A nanobody against ribosomal protein uS10

A methionine on a helix offers its flexible, oily side chain to the binder, close to a hydrophobic strand at the end of the target's chain. That is our site on uS10, a small ribosomal subunit protein from Listeria monocytogenes serovar 1/2a.

Here is the target: MAKQKIRIRLKAYDHRILDQSAEKIVETAKRSGASVSGPIPLPTEKSIYTVLRAVHKYKDSREQFEMRTHKRLIDIVNPTPQTVDSLMRLDLPSGVDIEIKL

And here is our starting nanobody: QWQLVESGGGLVQAGGSLRLSCTASGFTFPILLVGWYRQTAGNEREWVAFIDTDGGTLYADSVKGRFTISRDNAKNTVYLQMNSLKPEDTAVYYCATIKARRGLHLSWGQGTPVTVSS

Predicted structure:
């Protein structure tokens, strides 16, 4: 009746390893016979860090460092028995964070 | 050390029901999914059902409509209600967890045997 799905959200600071990891997940799921939607880019998250300059000088000086968290969404629809097992065997690089919703 | 302890297995006639329990203790890291695998003699383990932290569920086609996974967070326990059991359901059932830690990491309990006689 209702189709089952696995929703995977990936996050990383390095968009290159993120896209490589997303492609690996998509290919693995497709090879197992599941239908796949994505990877869909989600809005990038920004974190801004401000470092105060030394007070030795009389000028208002700040340096800001921007960290961007890139995100991808993958929906795996109607997973097969092999789909879950294949996903559990994937080894992803450090720096890629994974969330799963069923 | 964390532990997964399964219970509730036994012998039952075809058409009967059993309820398996999995109690988790000692976890220090977030758990994404908890679920059940089973293994018949001479075969690899196969997944049966999973439940996420919000109560979302996933079932293998072979058990959908017959098995129900649920959780009781206060008891740190996951249940598998198995109805309309068939001889094909005979297996050792393992509680399993999936963690997000540099990829997906799967861990298992000791297993609880279930035998369904005709």
């Amino acid at each position: 009746m209702a189709k089952q799905k696995i929703r995977i959200r990936l996050k990383a600071y390095d968009h290159r390893i993120l896209d490589q990891s997303a492609e690996k997940i998509v290919e693995t799921a497709k090879r197992s016979g599941a239908s796949v939607s994505g990877p869909i880019p989600l809005p990038t998250e920004k974190s801004i860090y401000t470092v105060l300059r030394a007070v030795h000088k009389y000028k208002d000086s700040r340096e800001q460092f921007e960290m961007r968290t890139h995100k991808r969404l993958i929906d795996i629809v109607n997973p097969t028995p092999q789909t879950v097992d294949s996903l559990m065997r994937l080894d992803l690089p450090s720096g890629v964070d994974i969330e799963i919703k069923l | 050390q964390w532990q997964l302890v399964e219970s509730g297995g036994g012998l039952v006639q075809a058409g009967g029901s059993l309820r398996l329990s999995c109690t988790a203790s000692g976890f220090t890291f977030p758990i994404l999914l908890v679920g059940w695998y089973r293994q018949t003699a001479g075969n690899e383990r196969e997944w049966v059902a999973f439940i996420d932290t919000d109560g979302g569920t996933l079932y293998a086609d072979s058990v959908k409509g017959r098995f129900t996974i649920s959780r009781d967070n206060a008891k740190n326990t996951v249940y598998l209600q198995m109805n309309s059991l068939k001889p094909e359901d005979t297996a050792v059932y393992y509680c399993a967890t999936i963690k997000a830690r540099r990829g997906l990491h799967l861990s298992w309990g000791q297993g609880t045997p279930v035998t369904v006689s005709s």

All the structures and binding effects we discuss are computed, not measured. Numbering runs sequentially along each chain, without an antibody scheme. Each design makes one substitution in the template, meaning the best binder so far, and replaces it only if predicted to be better.

1. The predicted verdict on alanine 100 to tryptophan, in CDR3, is reduced binding. Alanine only grazes target Ile98, whereas tryptophan lies against target Asp97, Ile98 and Glu99 and hydrogen-bonds to Asp97. These added contacts do not explain the loss.

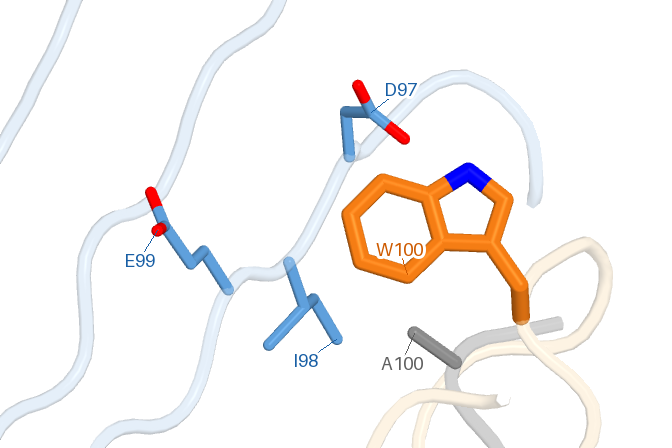
Alanine 100 to tryptophan, with the old side chain gray, the new one orange, and target Asp97, Ile98 and Glu99 blue. The close-ups each come from a single predicted structure, whose polar contacts are dashed; the text goes by what most predictions agree on, which may be fewer bonds.

2. Once we change phenylalanine 50 to isoleucine, in CDR2, the nanobody is predicted to bind more loosely. Isoleucine keeps the contact with target Val84 and adds target Leu102. Neighboring contacts shift both ways, with binder Tyr59 losing its backbone hydrogen bond to target Gln4, so the ring may help seat the interface.

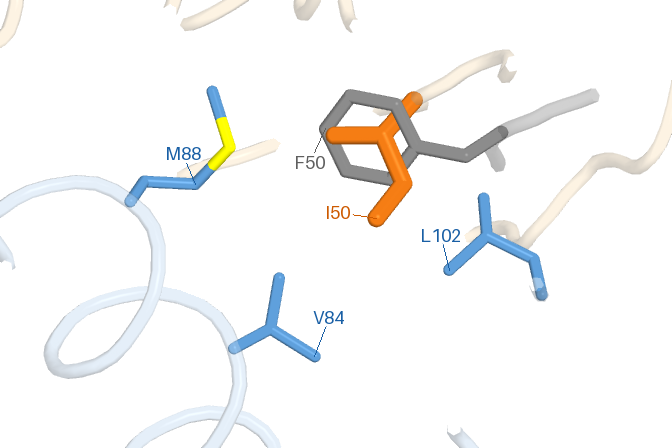
Phenylalanine 50 to isoleucine, with target Val84, Met88 and Leu102.

3. With aspartate 52 to glutamate introduced in CDR2, predicted affinity falls sharply. Aspartate hydrogen-bonds to the backbone of target Leu102, while the variant cannot be placed reliably. The charge is the same, which suggests that length matters here.

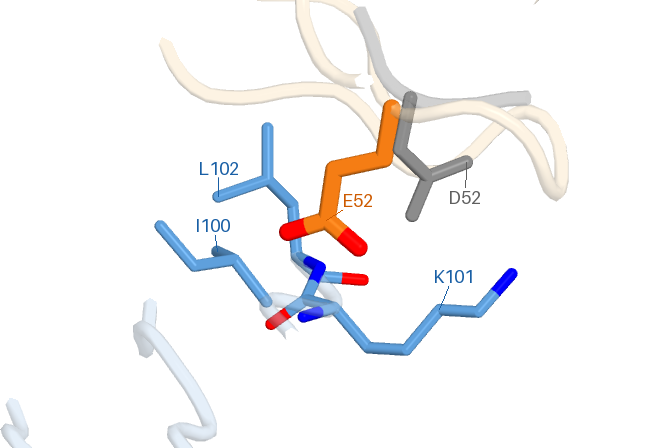
Aspartate 52 to glutamate, laid onto the template's pose, with target Ile100, Lys101 and Leu102.

4. Against the target, the leucine 58 to methionine variant is predicted to perform far worse than the template. This CDR2 leucine nestles among target Gln4, Ile6, Pro79 and Leu102. Methionine yields no trustworthy binding arrangement, so being hydrophobic is apparently not enough.

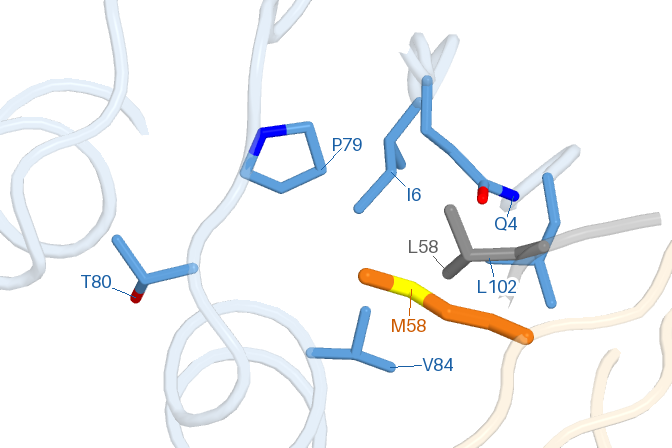
Leucine 58 to methionine, with target residues including Gln4, Ile6, Pro79 and Leu102.

5. The computed verdict on aspartate 54 to tyrosine, in CDR2, is reduced binding. A salt bridge to target Lys101 gives way to packing and a hydrogen bond with target Glu99. Binder Thr53 also loses its hydrogen bond to that lysine, and the new contacts probably cannot repay both losses.

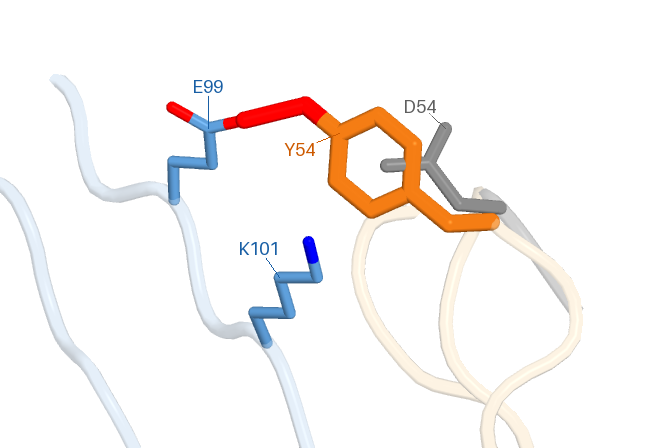
Aspartate 54 to tyrosine, with the old binder laid onto the new pose beside target Glu99 and Lys101.

6. Once we change leucine 58 to lysine, the nanobody is expected to bind much more loosely. Again, leucine's fit around target Ile6 and Leu102 gives way to an uncertain complex. Burying a charge may be costly, but methionine's result suggests that leucine's branched shape matters too.

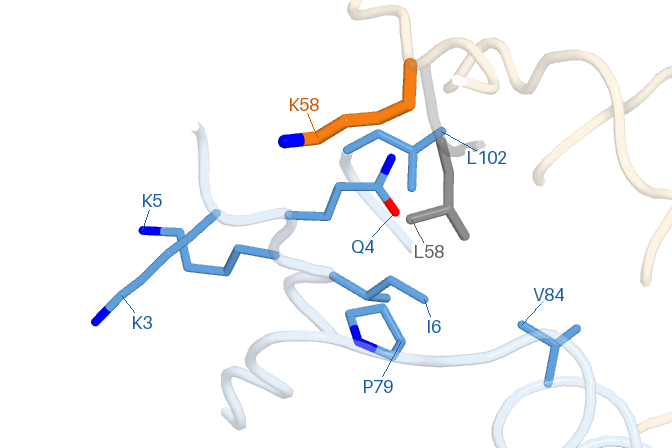
Leucine 58 to lysine, with target residues including Gln4, Ile6, Pro79 and Leu102.

7. With valine 34 to methionine introduced in CDR1, modelled affinity rises. Neither side chain keeps in contact with the target. However, binder Arg102 gains a backbone-to-backbone hydrogen bond with target Leu92, and binder Leu104 reaches target Leu87. Perhaps altered internal packing repositions CDR3. This becomes our template.

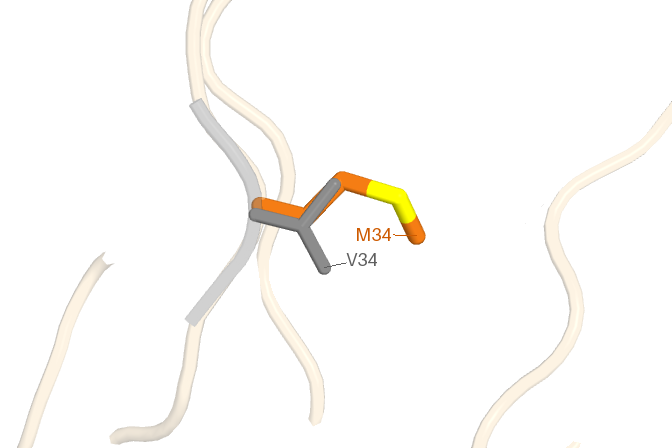
Valine 34 to methionine, with no target residue close enough to draw.

8. The arginine 102 to alanine variant, in CDR3, is predicted to perform on par with the template. The bond to target Leu92 survives, as we might expect when only backbone atoms make it. Binder Leu104 leaves target Leu87 at little apparent cost. We keep arginine.

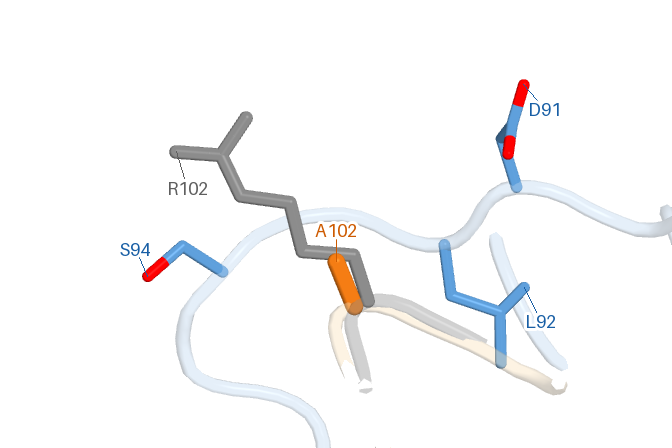
Arginine 102 to alanine, with target Asp91, Leu92 and Ser94.

9. The predicted verdict on phenylalanine 50 to isoleucine, now alongside binder Met34, is greatly reduced binding. Here phenylalanine only brushes target Val84 and Leu102, while isoleucine rests against the latter. Despite added CDR2 packing, CDR3 loses its contacts with target Leu92 and Leu87, again suggesting a supporting role for the ring.

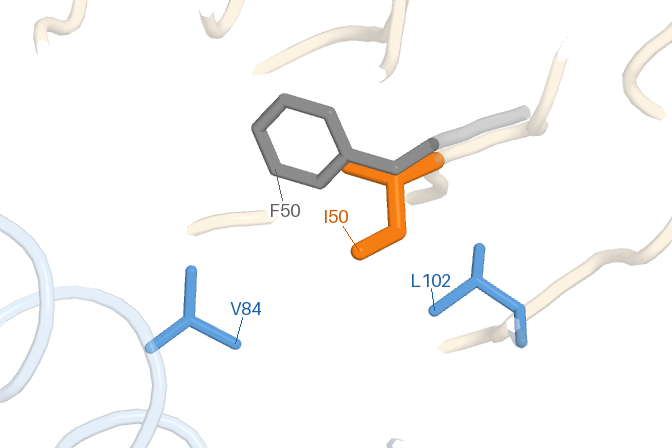
Phenylalanine 50 to isoleucine, with target Val84 and Leu102.

10. Once we change tyrosine 59 to arginine, in CDR2, the nanobody is predicted to bind about as before. Both residues hydrogen-bond to target Gln4 through their backbone, which probably explains the tolerance. Tyrosine stays.

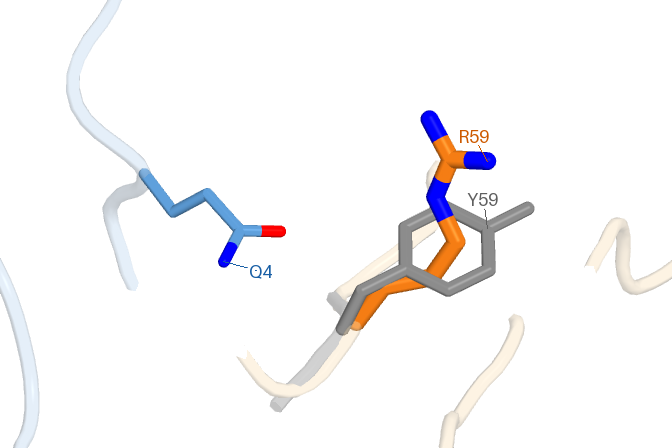
Tyrosine 59 to arginine, with target Gln4.

11. With lysine 99 to glutamate introduced in CDR3, computed affinity rises. Neither residue steadily touches the target, so the charge reversal presumably acts indirectly. Binder Leu104 trades packing against target Leu87 for a backbone-to-backbone hydrogen bond with target Leu90, and binder Leu32 meets target Ile98. We carry glutamate forward.

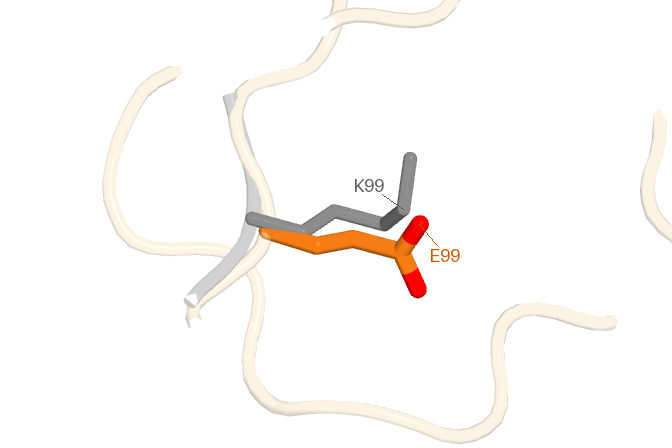
Lysine 99 to glutamate, with no target residue near enough to show.

12. Against the target, the leucine 106 to tyrosine variant is predicted to perform far worse than the template. This CDR3 leucine skims target Met88, and tyrosine engages it more fully. But hydrogen bonds to the target backbone at Ala2, Leu90 and Leu92 disappear, suggesting that the bulky ring displaces the binder.

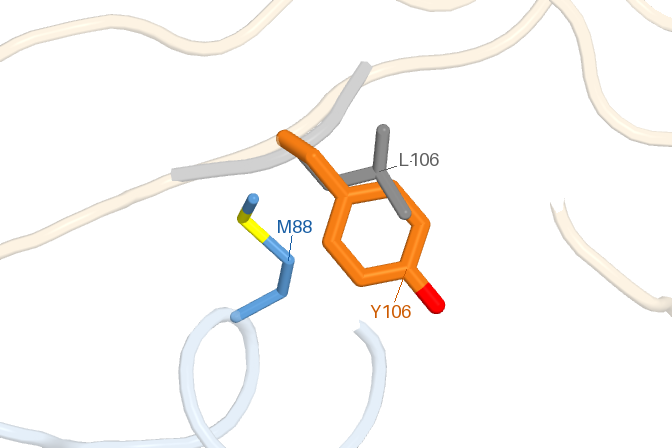
Leucine 106 to tyrosine, with target Met88.

13. The modelled verdict on isoleucine 98 to valine, in CDR3, is improved binding. Both touch target Met88, but the smaller valine may let the loop settle: binder Leu106 now makes a backbone-to-backbone hydrogen bond with that methionine and leans on target Arg89. The gain comes despite lost hydrogen bonds from binder Trp47 and Thr53. Valine joins the template.

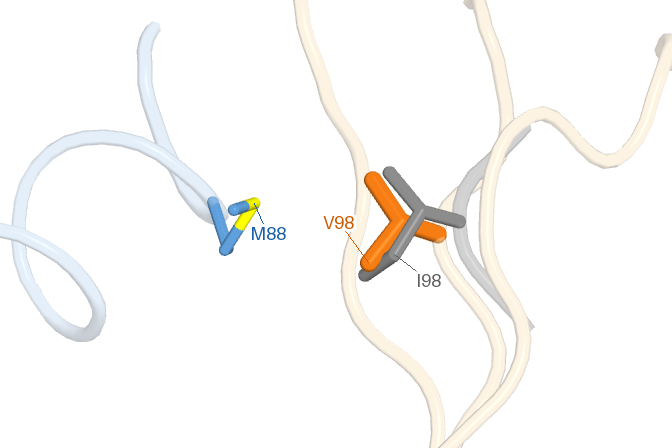
Isoleucine 98 to valine, with target Met88.

14. Once we change glycine 103 to valine, in CDR3, the nanobody is predicted to bind far more loosely. Glycine lightly touches target Leu90, Leu92 and Ile98, whereas valine sits against target Asp91. Binder Leu33 and Phe50 both lose target Met88, so the added bulk may tilt the interface.

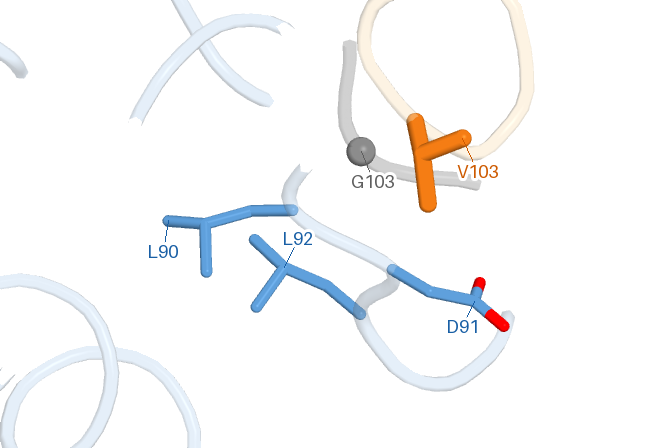
Glycine 103 to valine, with target Leu90, Asp91 and Leu92.

15. With phenylalanine 29 to glycine introduced in CDR1, predicted affinity holds roughly steady. Neither residue has a lasting target contact, which may be why removing a whole ring matters so little. The template keeps phenylalanine.

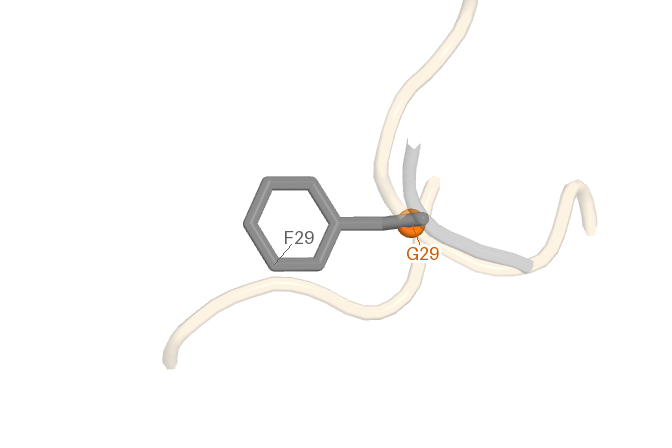
Phenylalanine 29 to glycine, with no target residue within drawing distance.

16. The leucine 104 to tyrosine variant, in CDR3, is expected to perform far worse than the template. Both side chains contact target Met88, Ile98 and Ile100. Yet this position's backbone bond to target Leu90 goes, as does binder Leu106's to target Met88. The ring is probably too large for the backbones to stay paired.

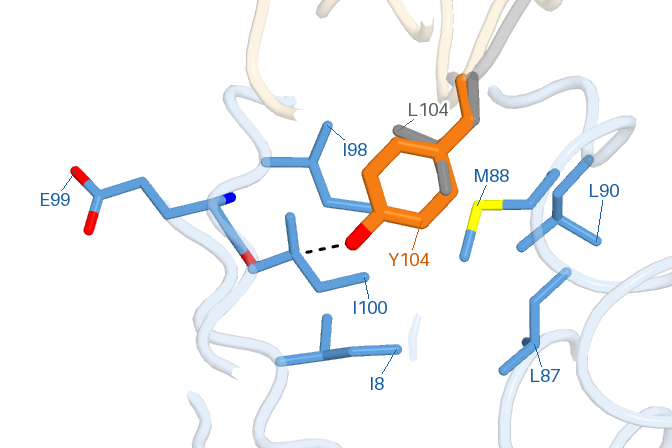
Leucine 104 to tyrosine, with target residues including Met88, Leu90, Ile98 and Ile100.

17. The predicted verdict on leucine 104 to threonine is essentially unchanged binding. Threonine loses target Ile100 but keeps the other packing and the backbone bond to target Leu90. It also hydrogen-bonds to the target backbone from Leu87 through Leu90, which may compensate. Leucine stays.

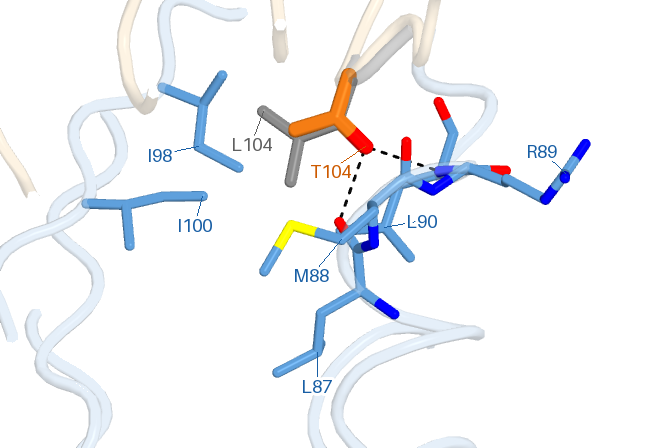
Leucine 104 to threonine, with target Leu87 through Leu90, Ile98 and Ile100.

Our best design therefore combines valine 34 to methionine, lysine 99 to glutamate and isoleucine 98 to valine. Its modelled interface is confident, and it is predicted to bind far better than the start.

Here is its sequence: QWQLVESGGGLVQAGGSLRLSCTASGFTFPILLMGWYRQTAGNEREWVAFIDTDGGTLYADSVKGRFTISRDNAKNTVYLQMNSLKPEDTAVYYCATVEARRGLHLSWGQGTPVTVSS

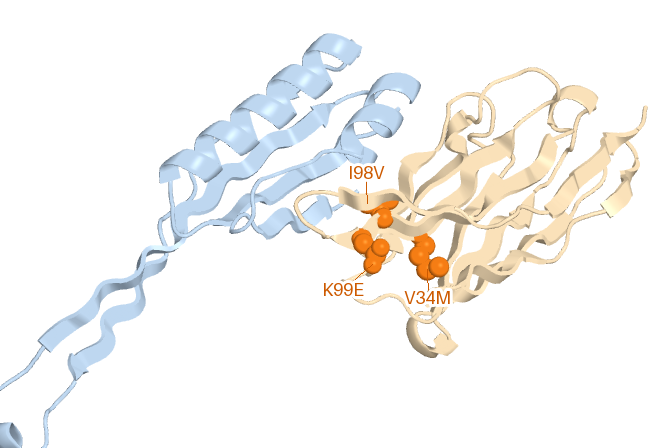
The whole final complex, with the target pale blue, the binder pale orange, and side chains that differ from the start as orange spheres.

So what does this target want? The predictions favor hydrophobic cover for target Val84, Met88 and Ile100, shared among binder Leu32, Leu33, Trp47, Phe50, Val98 and Leu104. In CDR2 they favor phenylalanine's ring at 50, a short aspartate at 52, a negative charge at 54 facing target Lys101, and a branched leucine at 58.

They also favor backbone pairing of binder positions 102, 104 and 106 with target Leu92, Leu90 and Met88, apparently helped by binder Met34, Glu99 and the compact Val98. Binder positions 29, 59 and 102 tolerate the substitutions tried, and 104 accepts threonine. What the predictions advise against is extra bulk at binder positions 100, 103, 104 and 106, even where a larger side chain touches more of the target.